# Editing a minibinder against an ATP synthase alpha subunit domain

The target was an ATP synthase alpha subunit C-terminal domain-containing protein from Alphaproteobacteria.

Target sequence: MKLELAQYREMAAFAQFGSDLDASTQKLLNRGSKLTELLKQKQFSPMTVAEQVISVFCGVRGYLDDIELKDIAQFESKIIEKCKSEKPEIIESISASGKLEEDTEKLLVEIINEFKKNLN

Starting minibinder sequence: SNSEDEEEDEELLKKWVEMLEVIYSLLVEALKLKKEIKREGGEDEEDKREKYRNLVSALKDLIEELEEEAKDNIIVMAVLDFFIEVYKKELLN

Backbone model:
């Protein structure tokens, strides 16, 4: 049975931060909450589809878990800049296909890992 | 495309983000109920089980609706796929 969105909200009751849940579940829920908030902020920001895909990938795979929301834009900007300078095929592949293919994902992971290693 | 097409795309994205927020809230509530049911097993158990079944059913319906509406938006689908994994791993096992 399908409902209106407002009815789904009522079913959720007043879910607050889930302090009762175990740590691994709470970490997943916190990541999901951060991802949703990130999408809300980005609907006001002009980014290409490839840039948005890279941003969401970082969030979904947990690369943003330890980064405060106010710092995410700079982190992502530097990842995108590094892609453009070192492996432009990443952005070219995403722009051409509209998706993140397995080979392109491996290159992106290398870029992210190299960048995060040099931060610390 | 023209300015009307851009405004429609922005409204659709806003709607889909709202749907993701509700999916998150339903996930949290369902997980809390699942934990309560496993711990207590007492007098309120059948009422909580019914609420739990309704929440899981609502999650399935809303996920499927968003999946159909946003299937061509790689960004929304990436976040939804993450929520689908949580749903499958934490609620369906």
């Amino acid at each position: 049975m399908k409902l209106e969105l407002a009815q789904y909200r009522e079913m959720a009751a007043f879910a607050q931060f889930g302090s009762d849940l175990d740590a691994s579940t709470q970490k997943l829920l916190n990541r999901g909450s951060k991802l949703t908030e990130l999408l809300k902020q980005k609907q006001f920001s002009p980014m290409t589809v490839a840039e948005q895909v890279i941003s969401v990938f970082c969030g979904v795979r947990g690369y943003l878990d330890d980064i405060e929301l106010k710092d995410i834009a700079q982190f992502e900007s530097k990842i995108i800049e590094k892609c453009k300078s070192e492996k432009p095929e990443i952005i070219e592949s995403i722009s051409a296909s509209g998706k993140l293919e397995e080979d392109t994902e491996k290159l992106l992971v290398e870029i992210i890992n190299e960048f995060k290693k040099n931060l610390n | 495309s023209n300015s009307e097409d851009e405004e429609e795309d922005e409204e659709l994205l806003k709607k889909w983000v709202e749907m993701l927020e509700v999916i998150y809230s339903l996930l949290v509530e369902a997980l809390k109920l699942k934990k309560e049911i496993k711990r207590e097993g007492g007098e309120d158990e059948e009422d909580k089980r019914e609420k739990y079944r309704n929440l899981v059913s609502a999650l399935k319906d809303l996920i499927e609706e968003l999946e159909e509406e946003a299937k061509d938006n790689i960004i929304v689908m990436a976040v939804l796929d993450f929520f689908i994994e949580v749903y499958k791993k934490e609620l369906l096992n």

None of these binders was made or tested, so every structure and binding effect described here is a computed prediction.

## Design 1: L26W

L26W, in the binder's first helix, was predicted to weaken binding. Leu26 had rested against the target's Tyr8, Met11 and Ala12. Tryptophan added a hydrogen bond to the Tyr8 backbone but lost Met11, and the binder's Glu29, Leu55 and Ala58 also lost contacts with this patch. The bulky ring probably crowded its neighbours away. The starting design remained the current lead.

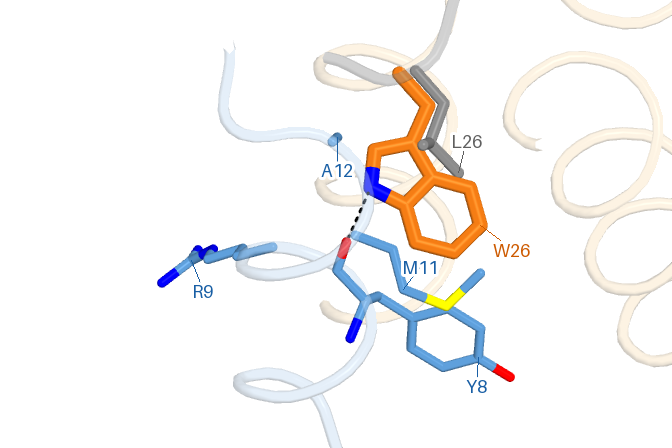
L26W beside the target's Tyr8, Met11 and Ala12, with the old side chain in gray, the new one in orange and target residues in blue. Here and below, any dashes link polar atoms that lie close in one sampled model; the text follows the consensus of the predictions, so the two can differ.

## Design 2: K51R and I74F

Together, K51R and I74F made a better predicted binder. In the binder's second helix, Lys51 had no steady partner, whereas arginine hydrogen-bonded to the backbone of the target's Met11. In the third helix, Phe74 kept isoleucine's contacts with the target's Val53 and Lys99 and extended to Leu100. Either arginine's reach or the larger nonpolar surface could have helped. Both edits entered the current lead.

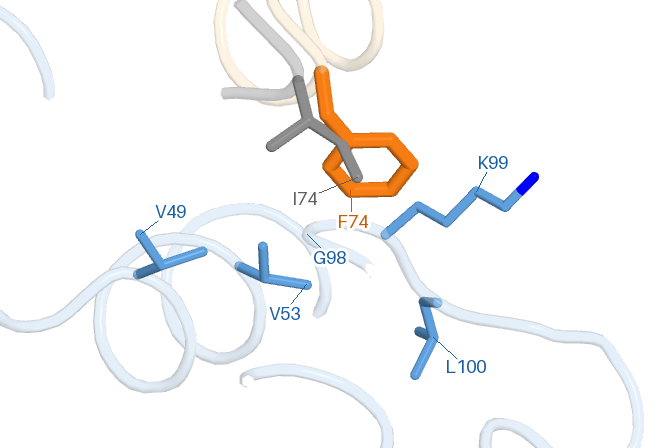
I74F with the target's Val53, Lys99 and Leu100.

## Design 3: L13Y

L13Y was predicted to strengthen binding and was carried forward. Leu13, early in the binder's first helix, had simply leaned against the target's Gln43. Tyrosine preserved that contact and added a hydrogen bond to the backbone of the target's Leu39. A ring tipped with a hydroxyl seems to suit this spot, where a backbone group lies within reach.

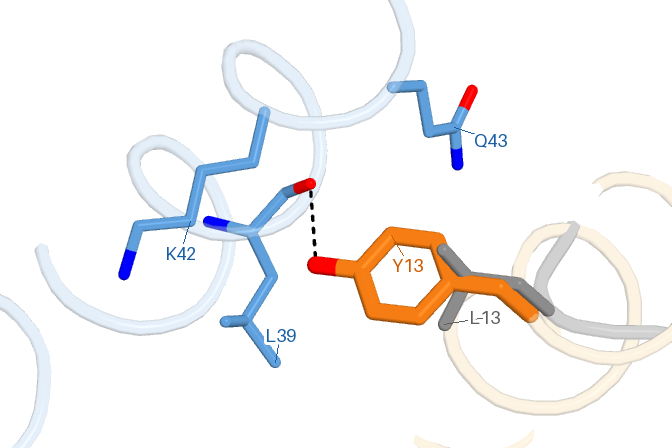
L13Y near the target's Leu39 and Gln43.

## Design 4: A78E

Predicted binding was essentially unchanged by A78E. Ala78, in the binder's third helix, had only grazed the target's Val56 and Val60. Glutamate made fuller contact with Val56, but valine offers a charged group no partner, which may explain why the extra reach brought nothing. The current lead kept alanine.

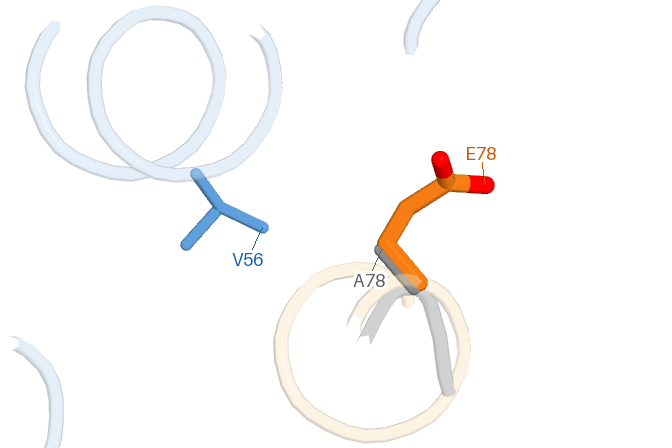
A78E next to the target's Val56.

## Design 5: Y24F and V28A

Pairing Y24F with V28A, both in the first helix, left predicted binding about level. Without the hydroxyl, binder residue 24 lost its hydrogen bond to the target's Leu29 backbone, though the ring stayed against Leu29, Gly32 and Ser33 and picked up Thr36. Ala28 still reached the target's Leu29, as valine had. Gains and losses may have cancelled, and neither edit was kept.

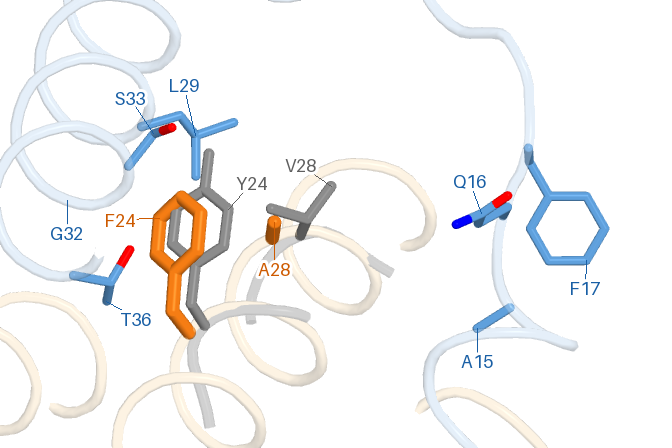
Y24F and V28A with the target's Leu29, Gly32, Ser33 and Thr36.

## Design 6: E18I and E90D

E18I and E90D produced a far poorer predicted binder, and both were dropped. In the first helix, isoleucine only brushed the target's Leu5 and Arg9, just as Glu18 had. In the third, the shorter Asp90 lost glutamate's hydrogen bond to the target's Thr25 and merely skimmed Leu28.

That bond had also vanished in Design 5 without a net cost, so it is a weak explanation. Removing a negative charge near the target's Arg9 may have mattered, but the contacts did not account for so large a decline.

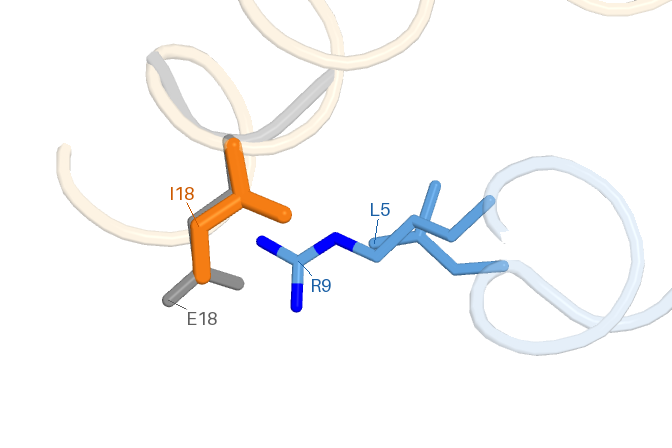
E18I near the target's Leu5 and Arg9.

## Design 7: F83Y

Adding a hydroxyl through F83Y was predicted to weaken binding. Phe83, in the binder's third helix, had lain against the target's Gly32. Tyrosine stayed there and formed hydrogen bonds to the Gly32 backbone and to Thr36. However, the binder's Tyr24 lost both its contact with Gly32 and its bond to the target's Leu29 backbone, and the binder's Leu62 lost the target's Leu5. The new bonds apparently came at the expense of the surrounding fit, and phenylalanine stayed.

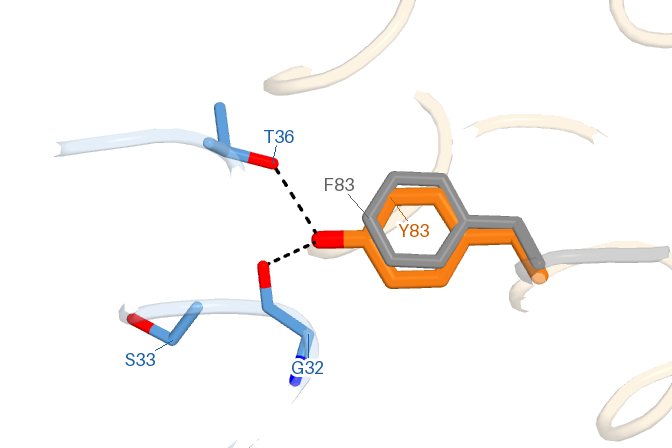
F83Y with the target's Gly32 and Thr36.

## Design 8: I75K

I75K gave a better predicted binder, which became the current lead. Ile75, in the binder's third helix, had touched the target's Gln52, Val53 and Val56. Lysine kept Gln52 and Val56, exchanged Val53 for Leu39, and formed a salt bridge with the target's Glu76. Its long carbon stem could plausibly do isoleucine's nonpolar job while carrying a positive charge out to an acidic partner.

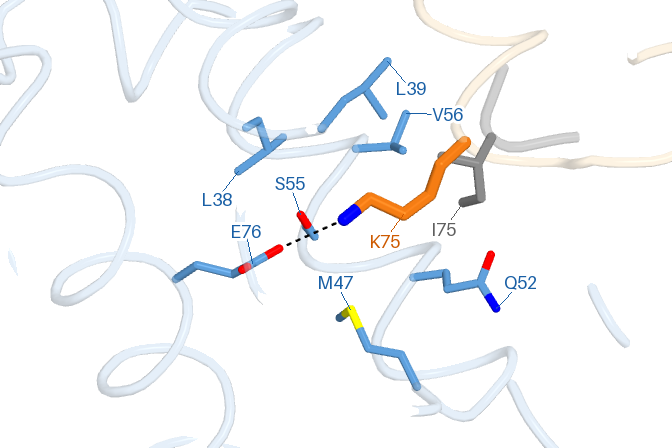
I75K among the target's Leu39, Gln52, Val56 and Glu76.

## Design 9: F82Y

F82Y neither strengthened nor weakened predicted binding appreciably. Phe82, in the binder's third helix, had nestled among the target's Leu28, Arg31, Gly32 and Leu35. Tyrosine retained the last three and traded nonpolar contact with Leu28 for a hydrogen bond to its backbone. That looked like an even exchange, and the current lead was unchanged.

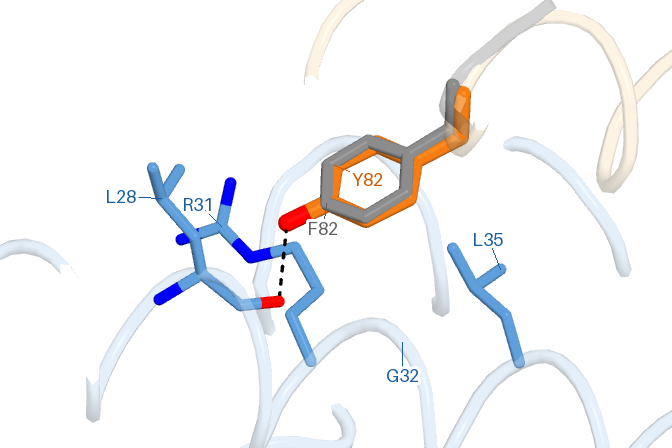
F82Y among the target's Leu28, Arg31, Gly32 and Leu35.

## Design 10: L33I

With L33I, the design was about as good a predicted binder as the current lead. Neither leucine nor isoleucine at this first-helix position made steady contact with the target, so a swap between such similar side chains had little to act on. The edit was not retained.

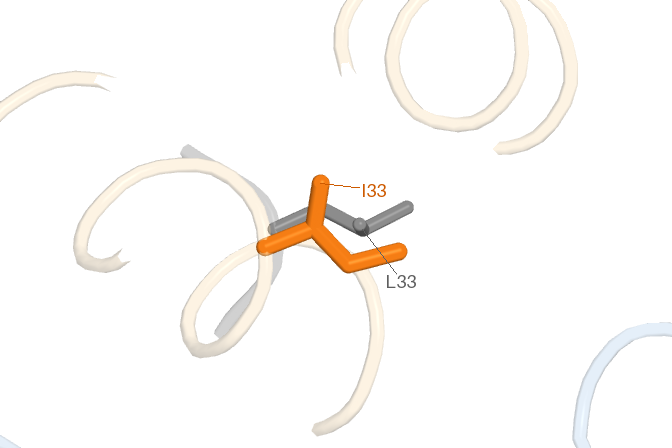
L33I, with no target residue close enough to be drawn.

## Design 11: E65D and E90S

The combination of E65D and E90S made little difference to predicted binding and was set aside. In the binder's second helix, Glu65 had only skimmed the target's Met1 and Lys2, while aspartate settled against Lys2. The binder's Glu90 had been touching the target's Leu28, and serine had no steady partner. Unless the edits offset each other, glutamate was dispensable at position 90, which casts further suspicion on E18I in Design 6.

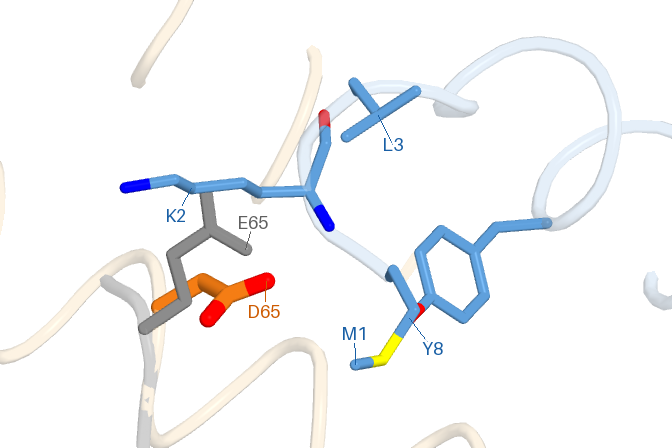
E65D near the target's Met1 and Lys2.

## Design 12: R51V and V79L

R51V with V79L was predicted to weaken binding greatly. Valine at binder position 51 touched the target's Phe17 but could not replace arginine's hydrogen bond to the Met11 backbone. In the third helix, Leu79 kept valine's contacts with the target's Leu35 and Leu39 and added Thr36. Elsewhere, the binder's Leu55 shifted from the target's Met11 to Ala15, and its Leu31 lost the target's Leu21.

The lost bond, crowding by the larger leucine, or both could have been responsible. Arg51 and Val79 stayed in the current lead.

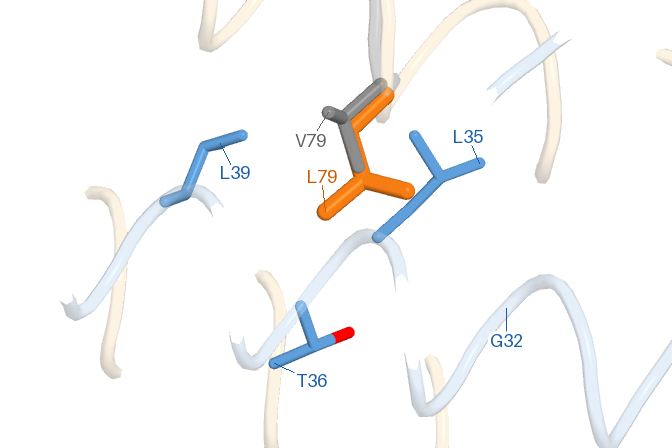
V79L with the target's Leu35, Thr36 and Leu39.

## Design 13: E10D

Shortening an acidic side chain with E10D left predicted binding much as it was. Glu10, near the start of the binder's first helix, had touched the target's Phe44, whereas aspartate made no steady contact. That peripheral contact seemingly contributed little. The edit was not carried forward.

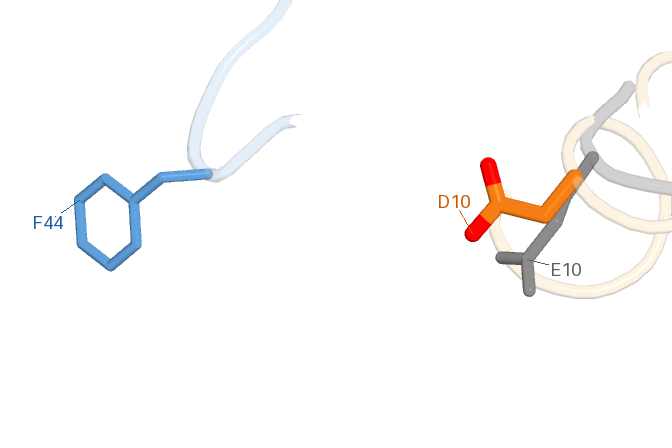
E10D near the target's Phe44.

## Design 14: L20Y and E29L

L20Y and E29L, both in the first helix, yielded a poorer predicted binder. Tyr20 made fuller contact with the target's Leu39, which leucine had only grazed. Binder residue 29 moved from the target's Ala12 to Ala15. Meanwhile, the binder's Arg51 lost its bond to the target's Met11 backbone, and its Phe74 lost the target's Val56. These disturbances may have outweighed the new packing, though neither edit could be singled out. Both were discarded.

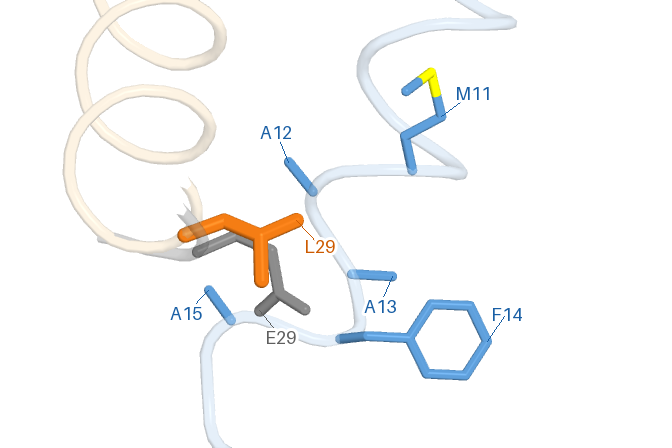
E29L near the target's Ala12 and Ala15.

## Design 15: D61N

D61N had no clear effect on predicted binding. Asp61, in the binder's second helix, had been at the very edge of contact with the target's Tyr8, and the neutral asparagine lay more fully against it. Neither the charge nor that extra contact appeared to matter much, and the current lead kept aspartate.

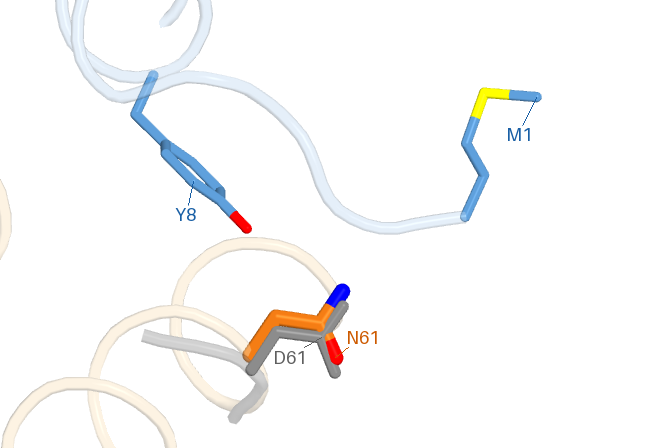
D61N beside the target's Tyr8.

## Design 16: Y24H and L91V

Y24H and L91V were together predicted to strengthen binding, and both were kept. The binder's His24 preserved tyrosine's hydrogen bond to the target's Leu29 backbone and its contacts with Gly32 and Ser33, but no longer pressed against Leu29. Binder residue 91, late in the third helix, had no steady target contact as leucine or valine.

A smaller ring that still donates a hydrogen bond may fit better, but the contacts did not explain the gain or show which edit supplied it. The binder's Lys75 even lost its salt bridge to the target's Glu76.

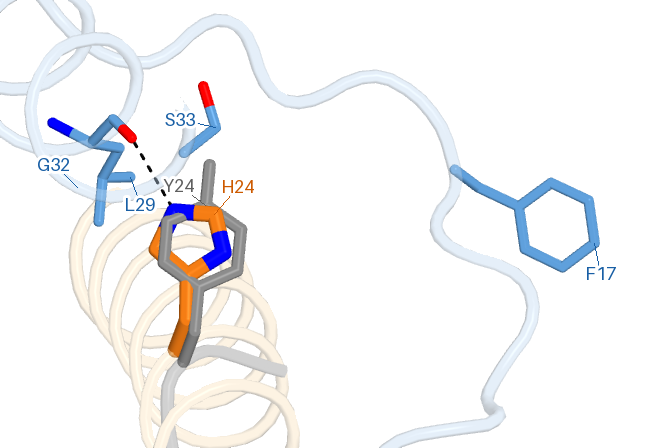
Y24H with the target's Leu29, Gly32 and Ser33.

## The final design

Design 16 was the best overall. It carried L13Y, Y24H, K51R, I74F, I75K and L91V, had a confidently modelled interface, and was a far better predicted binder than the starting design.

Final sequence: SNSEDEEEDEELYKKWVEMLEVIHSLLVEALKLKKEIKREGGEDEEDKRERYRNLVSALKDLIEELEEEAKDNFKVMAVLDFFIEVYKKEVLN

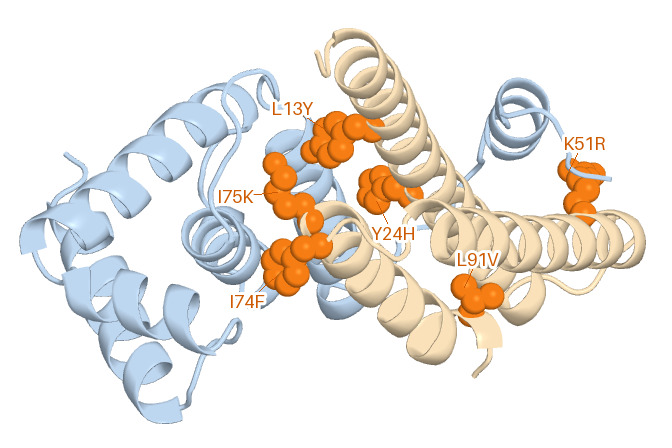
The whole final complex, with the target in pale blue, the binder in pale orange and side chains that differ from the start as orange spheres.

## What this target wants from a binder

The predictions favored a largely nonpolar interface with well-placed polar groups. The binder's Met19, Val22, Leu26, Leu55, Ala58 and Leu62 covered the target helix from Leu5 to Ala12, where leucine suited position 26 better than tryptophan. The binder's Val17, Val28, Leu31, Val79, Phe82 and Phe83 lined the target helix from Leu28 to Lys40. Position 82 accepted either phenylalanine or tyrosine, while position 83 preferred phenylalanine.

Among polar contacts, the binder's Tyr13, His24 and Lys35 hydrogen-bonded to the target's backbone at Leu39, Leu29 and Asp20, respectively, and its Glu21 paired with the target's Lys40. Near the target's Gln52 and Val56, the predictions favored an aromatic ring at binder position 74 and a long, basic side chain at 75.

Only L13Y and I75K improved predicted binding as lone edits, while Arg51, Phe74, His24 and Val91 arrived in pairs. Neither Arg51's hydrogen bond nor Lys75's salt bridge persisted in the final model, so neither looked essential.

Modest edits at binder positions 10, 33, 61, 65 and 78 offered little. The predictions argued against the pairs E18I with E90D, R51V with V79L, and L20Y with E29L, and against added bulk that gained a hydrogen bond while displacing neighbouring contacts.